# Recognition of a viral glutaredoxin domain by a helical minibinder

A phenylalanine on the target's first helix offers a broad aromatic face amid isoleucines and valines, with a strand alongside and polar residues around the rim. The target is a glutaredoxin domain-containing protein from an unclassified virus, and its partner is an 82-residue minibinder.

Target sequence: MNQKIITDFVNAHPVVLFSASYCPWCKRAKDLLNARGIEYVVVELDHPSNNPIKPVLAEMTGRKTIPNIYIDGTNIGGFDDLERHFK

Starting binder sequence: SEEEEEEDEEKAKYFIILEFAALDAALRRNKSRRSRRRAYRRIRRRFRRLMRSNGLSESTIRRIFRAYRRRYRALVRRYARQ

Folding the sequences together gives this model.
């Protein structure tokens, strides 16, 4: 697994949301970002072609939960953490 | 060599996943054909730099860009039907 590629990617994009299309908390994260006019990239981990990302991301972050959110190259956590980030 | 090509192909999987997601986000945000073409070119330039800095060969990069261009054209066609 190549964590460097994911690290380079999240450092190149201000906000990256690792998500699942069916997840209500992921929808709430998207709604929060959209309401604030914040640009973000979403990677939907429930899509079969995106499965290789899951184990690498879990190892990098220590998190298996979604949403899993990066801001300015730093993993800030999930939806609760995103909410606090903008308070 | 075959070993170098296999390493490149393994790395390519991650780049395709991530950069295609970035392309999709950009095309969804940019509504005109002109702004979508500008976004495509901007992401492509960054994408090339990241692949080179991660040691992918130029032949592998060219192959990935063929797939990337096909994705772009498909997305543009999809949005043009709206």

That phenylalanine is target F9, and at the outset binder L18, E19 and A22 lie against it. On the same binder helix, K11, Y14 and F15 gather around target I5, I17 rests on target S49, N50, P52 and I53, and R29 pairs with target E39. From the binder's second helix, N54 hydrogen-bonds to target K4 and D8. All structures and binding effects described here come from computation rather than measurement.

Variant 1. R29->F gives a better predicted binder than the starting design. The arginine's salt bridge to target E39 disappears, but the ring keeps contact with E39 and adds target Y40. On the second helix, binder R46 and F47 now meet target H13, and F47 also reaches F9. A flat, nonpolar face may suit this loop better than a flexible, exposed charge. This variant becomes the current lead.

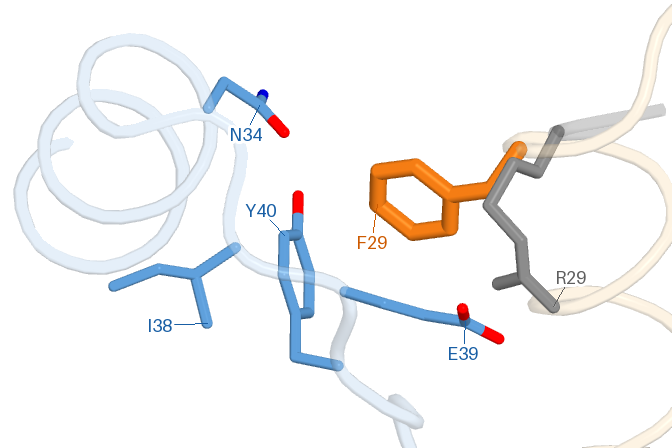
R29->F near target N34, I38, E39 and Y40, with the old side chain gray, the new one orange and target residues blue. Each close-up shows one of several predicted models, with close polar atoms joined by dashes; a bond that most other predictions lack is treated as absent in the text.

Variant 2. With A25->L, on the first helix, the design is predicted to bind far worse. Alanine touches target V41, whereas leucine spreads over E39, Y40 and V41, and binder F47 loses target H13. The helix probably runs too close to the target strand to hold a large side chain comfortably.

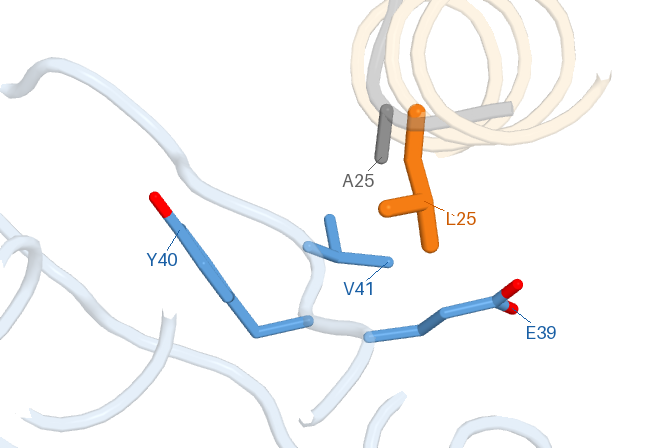
A25->L beside target E39, Y40 and V41.

Variant 3. A21->M, one turn earlier, makes a far poorer predicted binder. The alanine only grazes target V41, V42 and V43. Methionine settles against V43, but binder Y14 loses target V56 and binder I17 loses target N50 and P52. Added bulk again seems to disturb the seating of the helix.

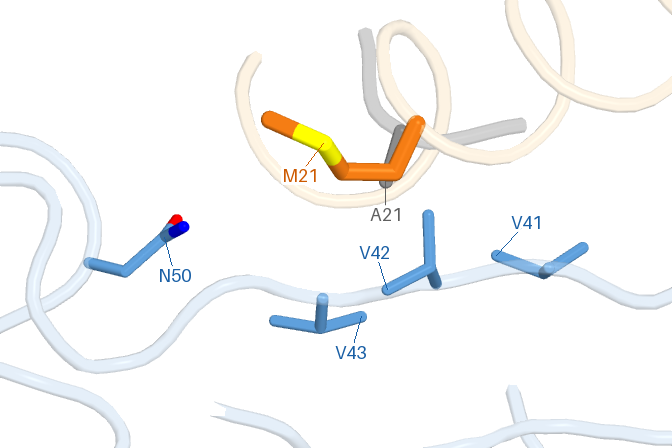
A21->M with target V41, V42, V43 and N50.

Variant 4. The L18->M variant is predicted to bind worse than the current lead. There, the leucine rests on target F9; methionine keeps F9 and extends to I5, I6 and I53. The wider contact does not explain the decline, although ordering a more flexible side chain may carry a cost.

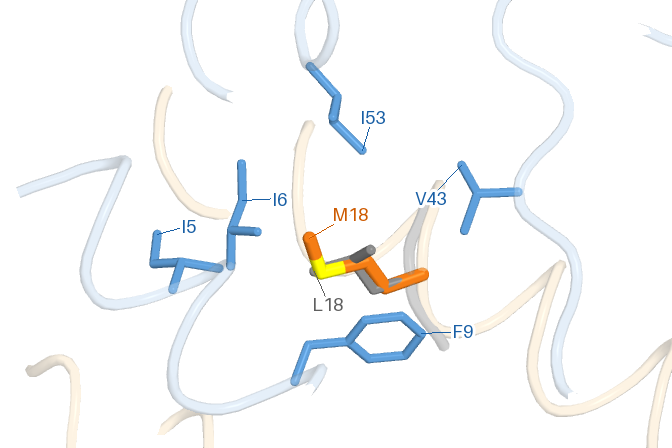
L18->M among target I5, I6, F9, V43 and I53.

Variant 5. I17->F yields a poorer predicted binder. The ring retains target P52 and I53 but exchanges S49 and N50 for P48 and N51. Farther away, binder R46 and F47 no longer lie against target H13, suggesting that the larger residue is accommodated by a shift of the binder.

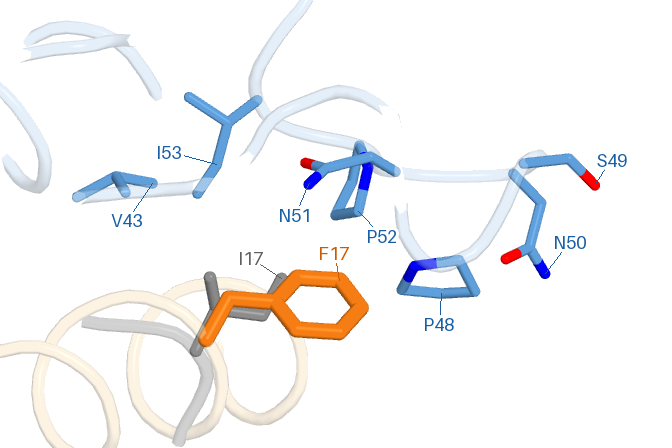
I17->F against target V43 and the stretch from P48 to I53.

Variant 6. After N54->F, on the second helix, the design is predicted to bind worse. The amide's hydrogen bond to target D8 gives way to nonpolar contact with target M1 and I5, and binder R46 and F47 again lose their packing with target H13. A hydrogen-bond donor appears to be a more suitable neighbor for the D8 carboxylate.

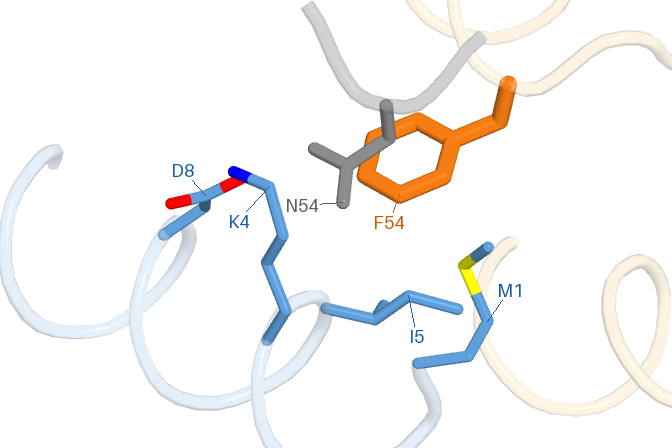
N54->F near target M1, K4, I5 and D8.

Variant 7. I64->V leaves predicted binding essentially unchanged. The position lies on the binder's third helix, where neither residue makes lasting contact with the target, so removing a methylene group plausibly matters little. The current lead keeps I64.

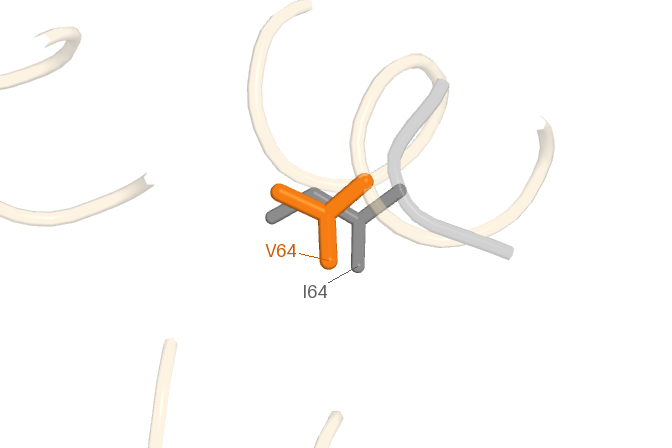
I64->V, with no target residue near enough to be shown.

Variant 8. F15->L produces a poorer predicted binder. Phenylalanine lies against target I5, which leucine only brushes. Nearby, binder K11 loses target M1 and I5, and binder Y14 loses its hydrogen bond to target N2. The ring may help hold this whole end of the first helix in place.

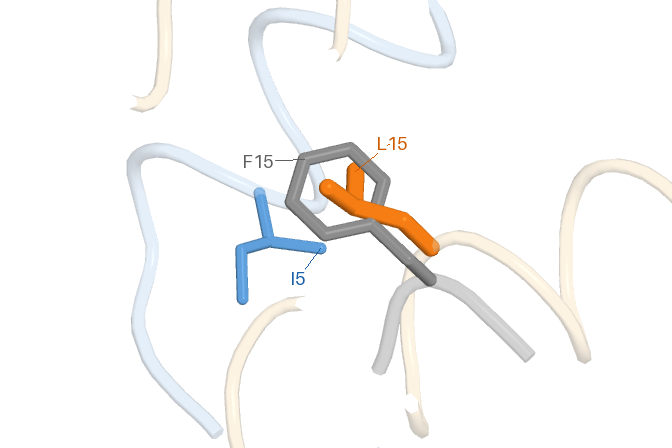
F15->L beside target I5.

Variant 9. The pair A26->E/L50->K is predicted to bind far worse. Binder position 26 has no persistent target contact before or after, while position 50 goes from skimming target D8 and A12 to skimming A12 and H13. Binder R46 loses target H13, and binder F47 loses target F9. New charges beside a nonpolar patch may be unfavorable, but the two effects cannot be separated.

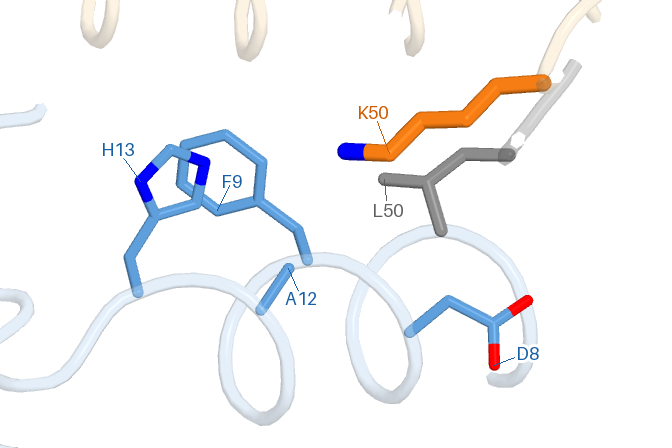
L50->K with target D8, F9, A12 and H13.

Variant 10. A25->S/R46->T is a better predicted binder than the current lead. Serine preserves alanine's contact with target V41 and adds a hydrogen bond to the backbone of V42. Threonine gives up arginine's hydrogen bond to target H13 and only grazes A12 and H13. Binder L18, A21 and L50 gain target I53, V43 and D8, respectively. A small hydroxyl satisfying the strand's backbone is a plausible explanation, though neither mutation is tested alone. Both are carried forward.

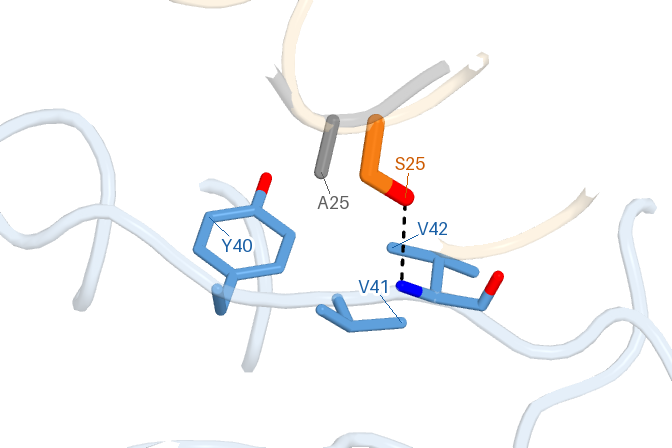
A25->S alongside target Y40, V41 and V42.

Variant 11. With F47->Y, on the second helix, the design is predicted to bind better. Phenylalanine contacts target F9; tyrosine instead lies against target H13 and hydrogen-bonds to it. Binder Y14 also gains a hydrogen bond to the backbone of target P52. Histidine is both aromatic and polar, and a phenol probably complements both properties. This variant becomes the current lead.

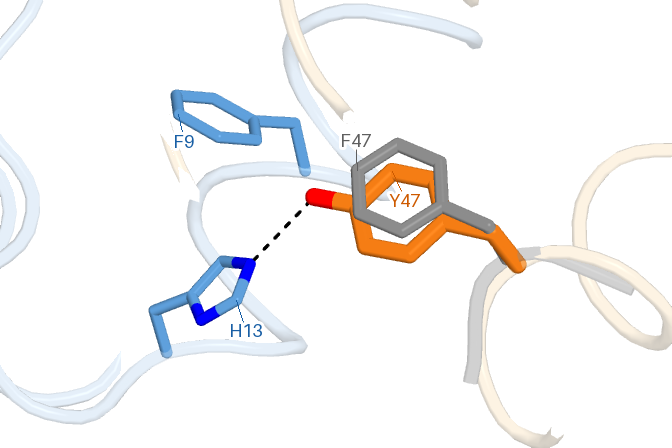
F47->Y near target F9 and H13.

Variant 12. Y14->E/S53->R is predicted to bind about as well as the current lead. Tyrosine spans target N2, I5, P52, I53 and V56, whereas glutamate touches M1 and I5 and hydrogen-bonds to the backbone of M1 and N2. Binder position 53 loses its faint contact with target K4 and D8, and binder I17 loses much of its packing. The new hydrogen bonds, with a salt bridge from binder R42 to target E39, may offset these losses. Neither mutation is kept.

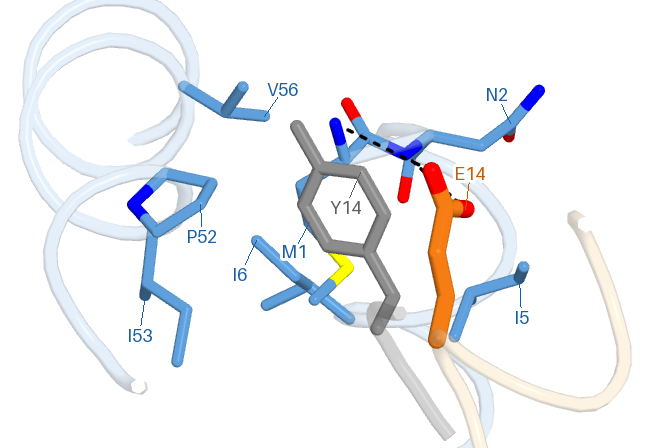
Y14->E among target M1, N2, I5, P52, I53 and V56.

Variant 13. F15->A makes a far poorer predicted binder. The methyl group has no stable contact with the target, so the ring's packing against I5 is gone, and binder Y47 also stops resting on target H13. Binder L18 picks up I5, apparently without compensating. The penalty exceeds that of leucine, consistent with a need for a large surface here.

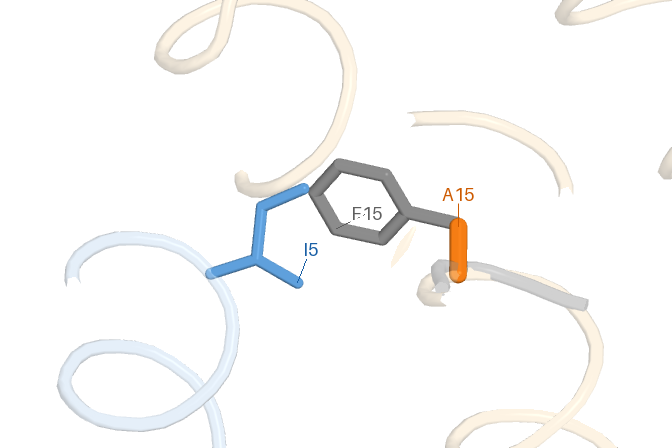
F15->A next to target I5.

Variant 14. Y14->H gives a comparable predicted binder. Histidine trades tyrosine's broad footprint for contact with target M1 and a hydrogen bond to its backbone, while binder I17 loses target S49, N50 and P52. As with glutamate, the target's amino terminus seems to offer an alternative attachment of similar value. The current lead retains Y14.

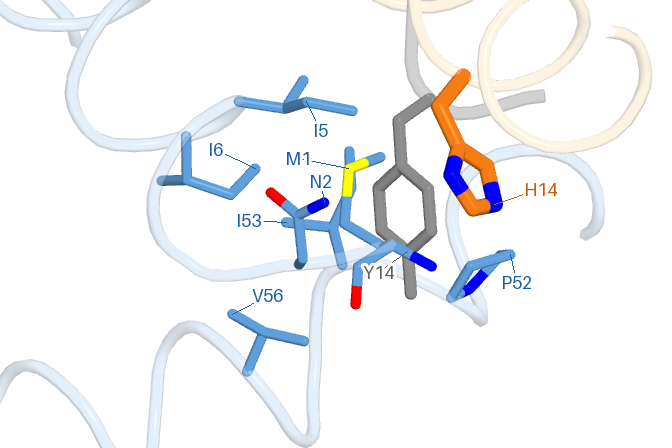
Y14->H with target M1, N2, I5, P52, I53 and V56.

Variant 15. The F15->V variant is predicted to bind far worse. Valine still contacts target I5, so touching that residue is not sufficient. Binder Y14 loses target V56 and its hydrogen bond to P52, and binder I17 loses target S49. Valine's smaller surface, perhaps compounded by its low preference for helices, may make it a poor substitute for the ring.

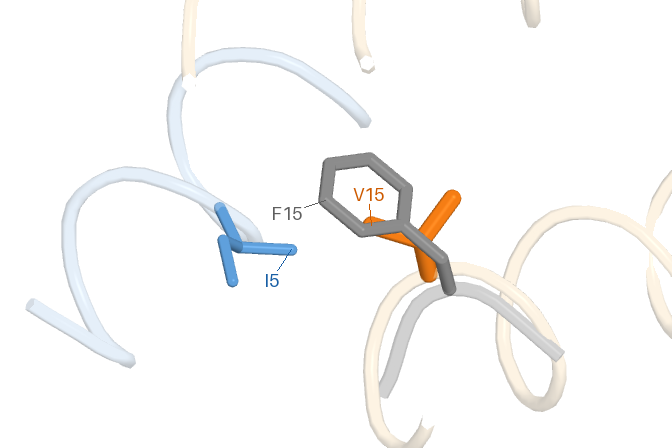
F15->V beside target I5.

Variant 16. R28->I has no appreciable effect on predicted binding. This first-helix arginine makes only glancing contact with target V42, and isoleucine makes none that persists. The position appears peripheral, and the mutation is not adopted.

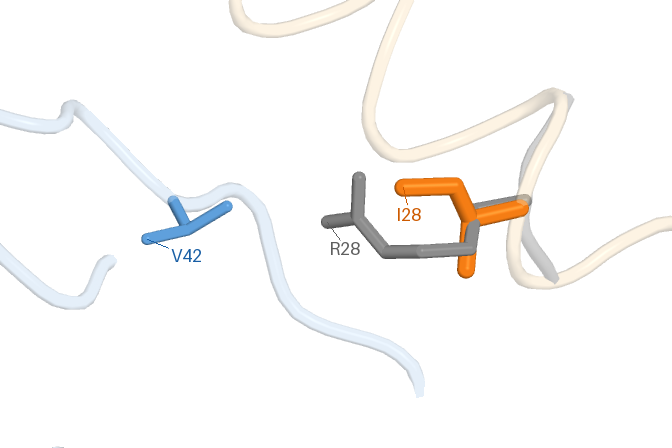
R28->I near target V42.

Variant 17. R28->M/Y47->V is a poorer predicted binder. Neither new side chain engages the target, and both the hydrogen bond and the packing with target H13 vanish, although binder E19 and A22 gain target F9. Since position 28 tolerates isoleucine, loss of the tyrosine is the likelier cause, but the pair does not prove it.

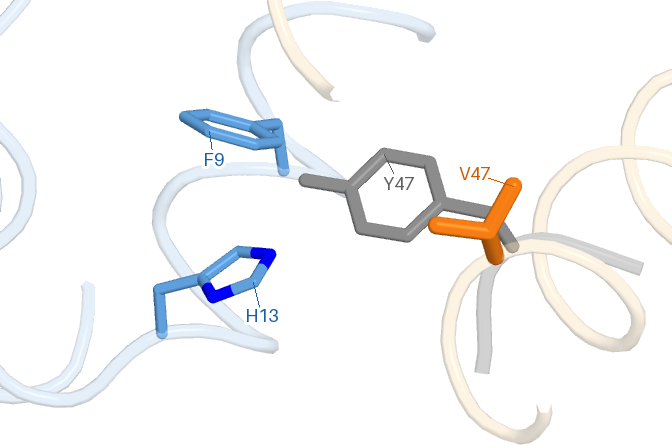
Y47->V with target F9 and H13.

Variant 18. With A26->Q/Y47->R, the design is predicted to bind far worse. Glutamine, like alanine, scarcely reaches target E39, and arginine keeps none of tyrosine's interactions with target H13. That loss probably contributes. However, this is also the second steep decline involving a larger polar residue at binder position 26, so either mutation or both may be responsible.

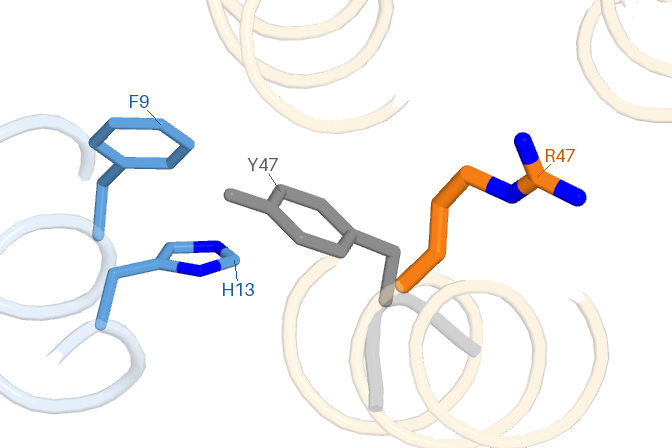
Y47->R near target F9 and H13.

The best design overall is variant 11, which carries A25->S/R29->F/R46->T/F47->Y. It is a far better predicted binder than the starting design, and its interface is modelled with confidence.

Final binder sequence: SEEEEEEDEEKAKYFIILEFAALDSALRFNKSRRSRRRAYRRIRRTYRRLMRSNGLSESTIRRIFRAYRRRYRALVRRYARQ

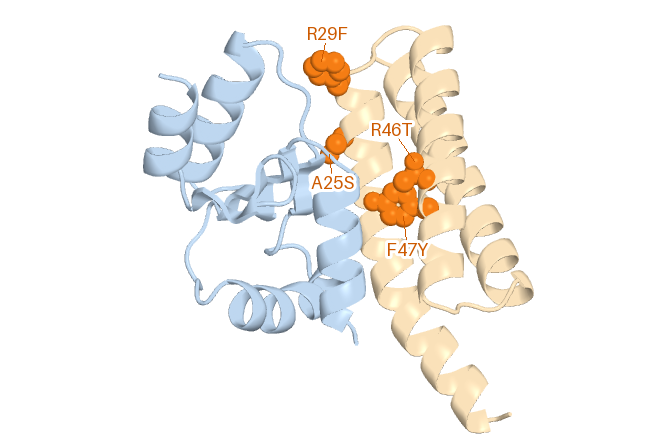
The final complex, with the target pale blue, the binder pale orange and side chains that differ from the start as orange spheres.

For this target, the predictions favor a helix that fits the nonpolar patch closely. On the binder, that means phenylalanine at 15 against target I5, isoleucine at 17 against target S49, N50, P52 and I53, leucine at 18 against target I6, F9 and I53, and phenylalanine at 29 over the loop at target G37 and E39. Facing the target strand, binder positions 21 and 25 do best with small residues, and serine at 25 can hydrogen-bond to the backbone of target V42. The second helix supplies polar partners, Y47 for target H13 and N54 for target D8. Binder positions 14, 28 and 64 tolerate the substitutions tried, despite the extensive contacts of Y14.

The predictions disfavor shrinking binder F15, adding bulk at 17, 21 or 25, and placing methionine at 18 or phenylalanine at 54. Less certainly, because the evidence comes from paired mutations, they also disfavor losing the ring at 47, large polar residues at 26 and lysine at 50. Side chains of fitting size, with hydrogen-bonding groups where the target offers partners, are predicted to serve better than those that merely reach more of its surface.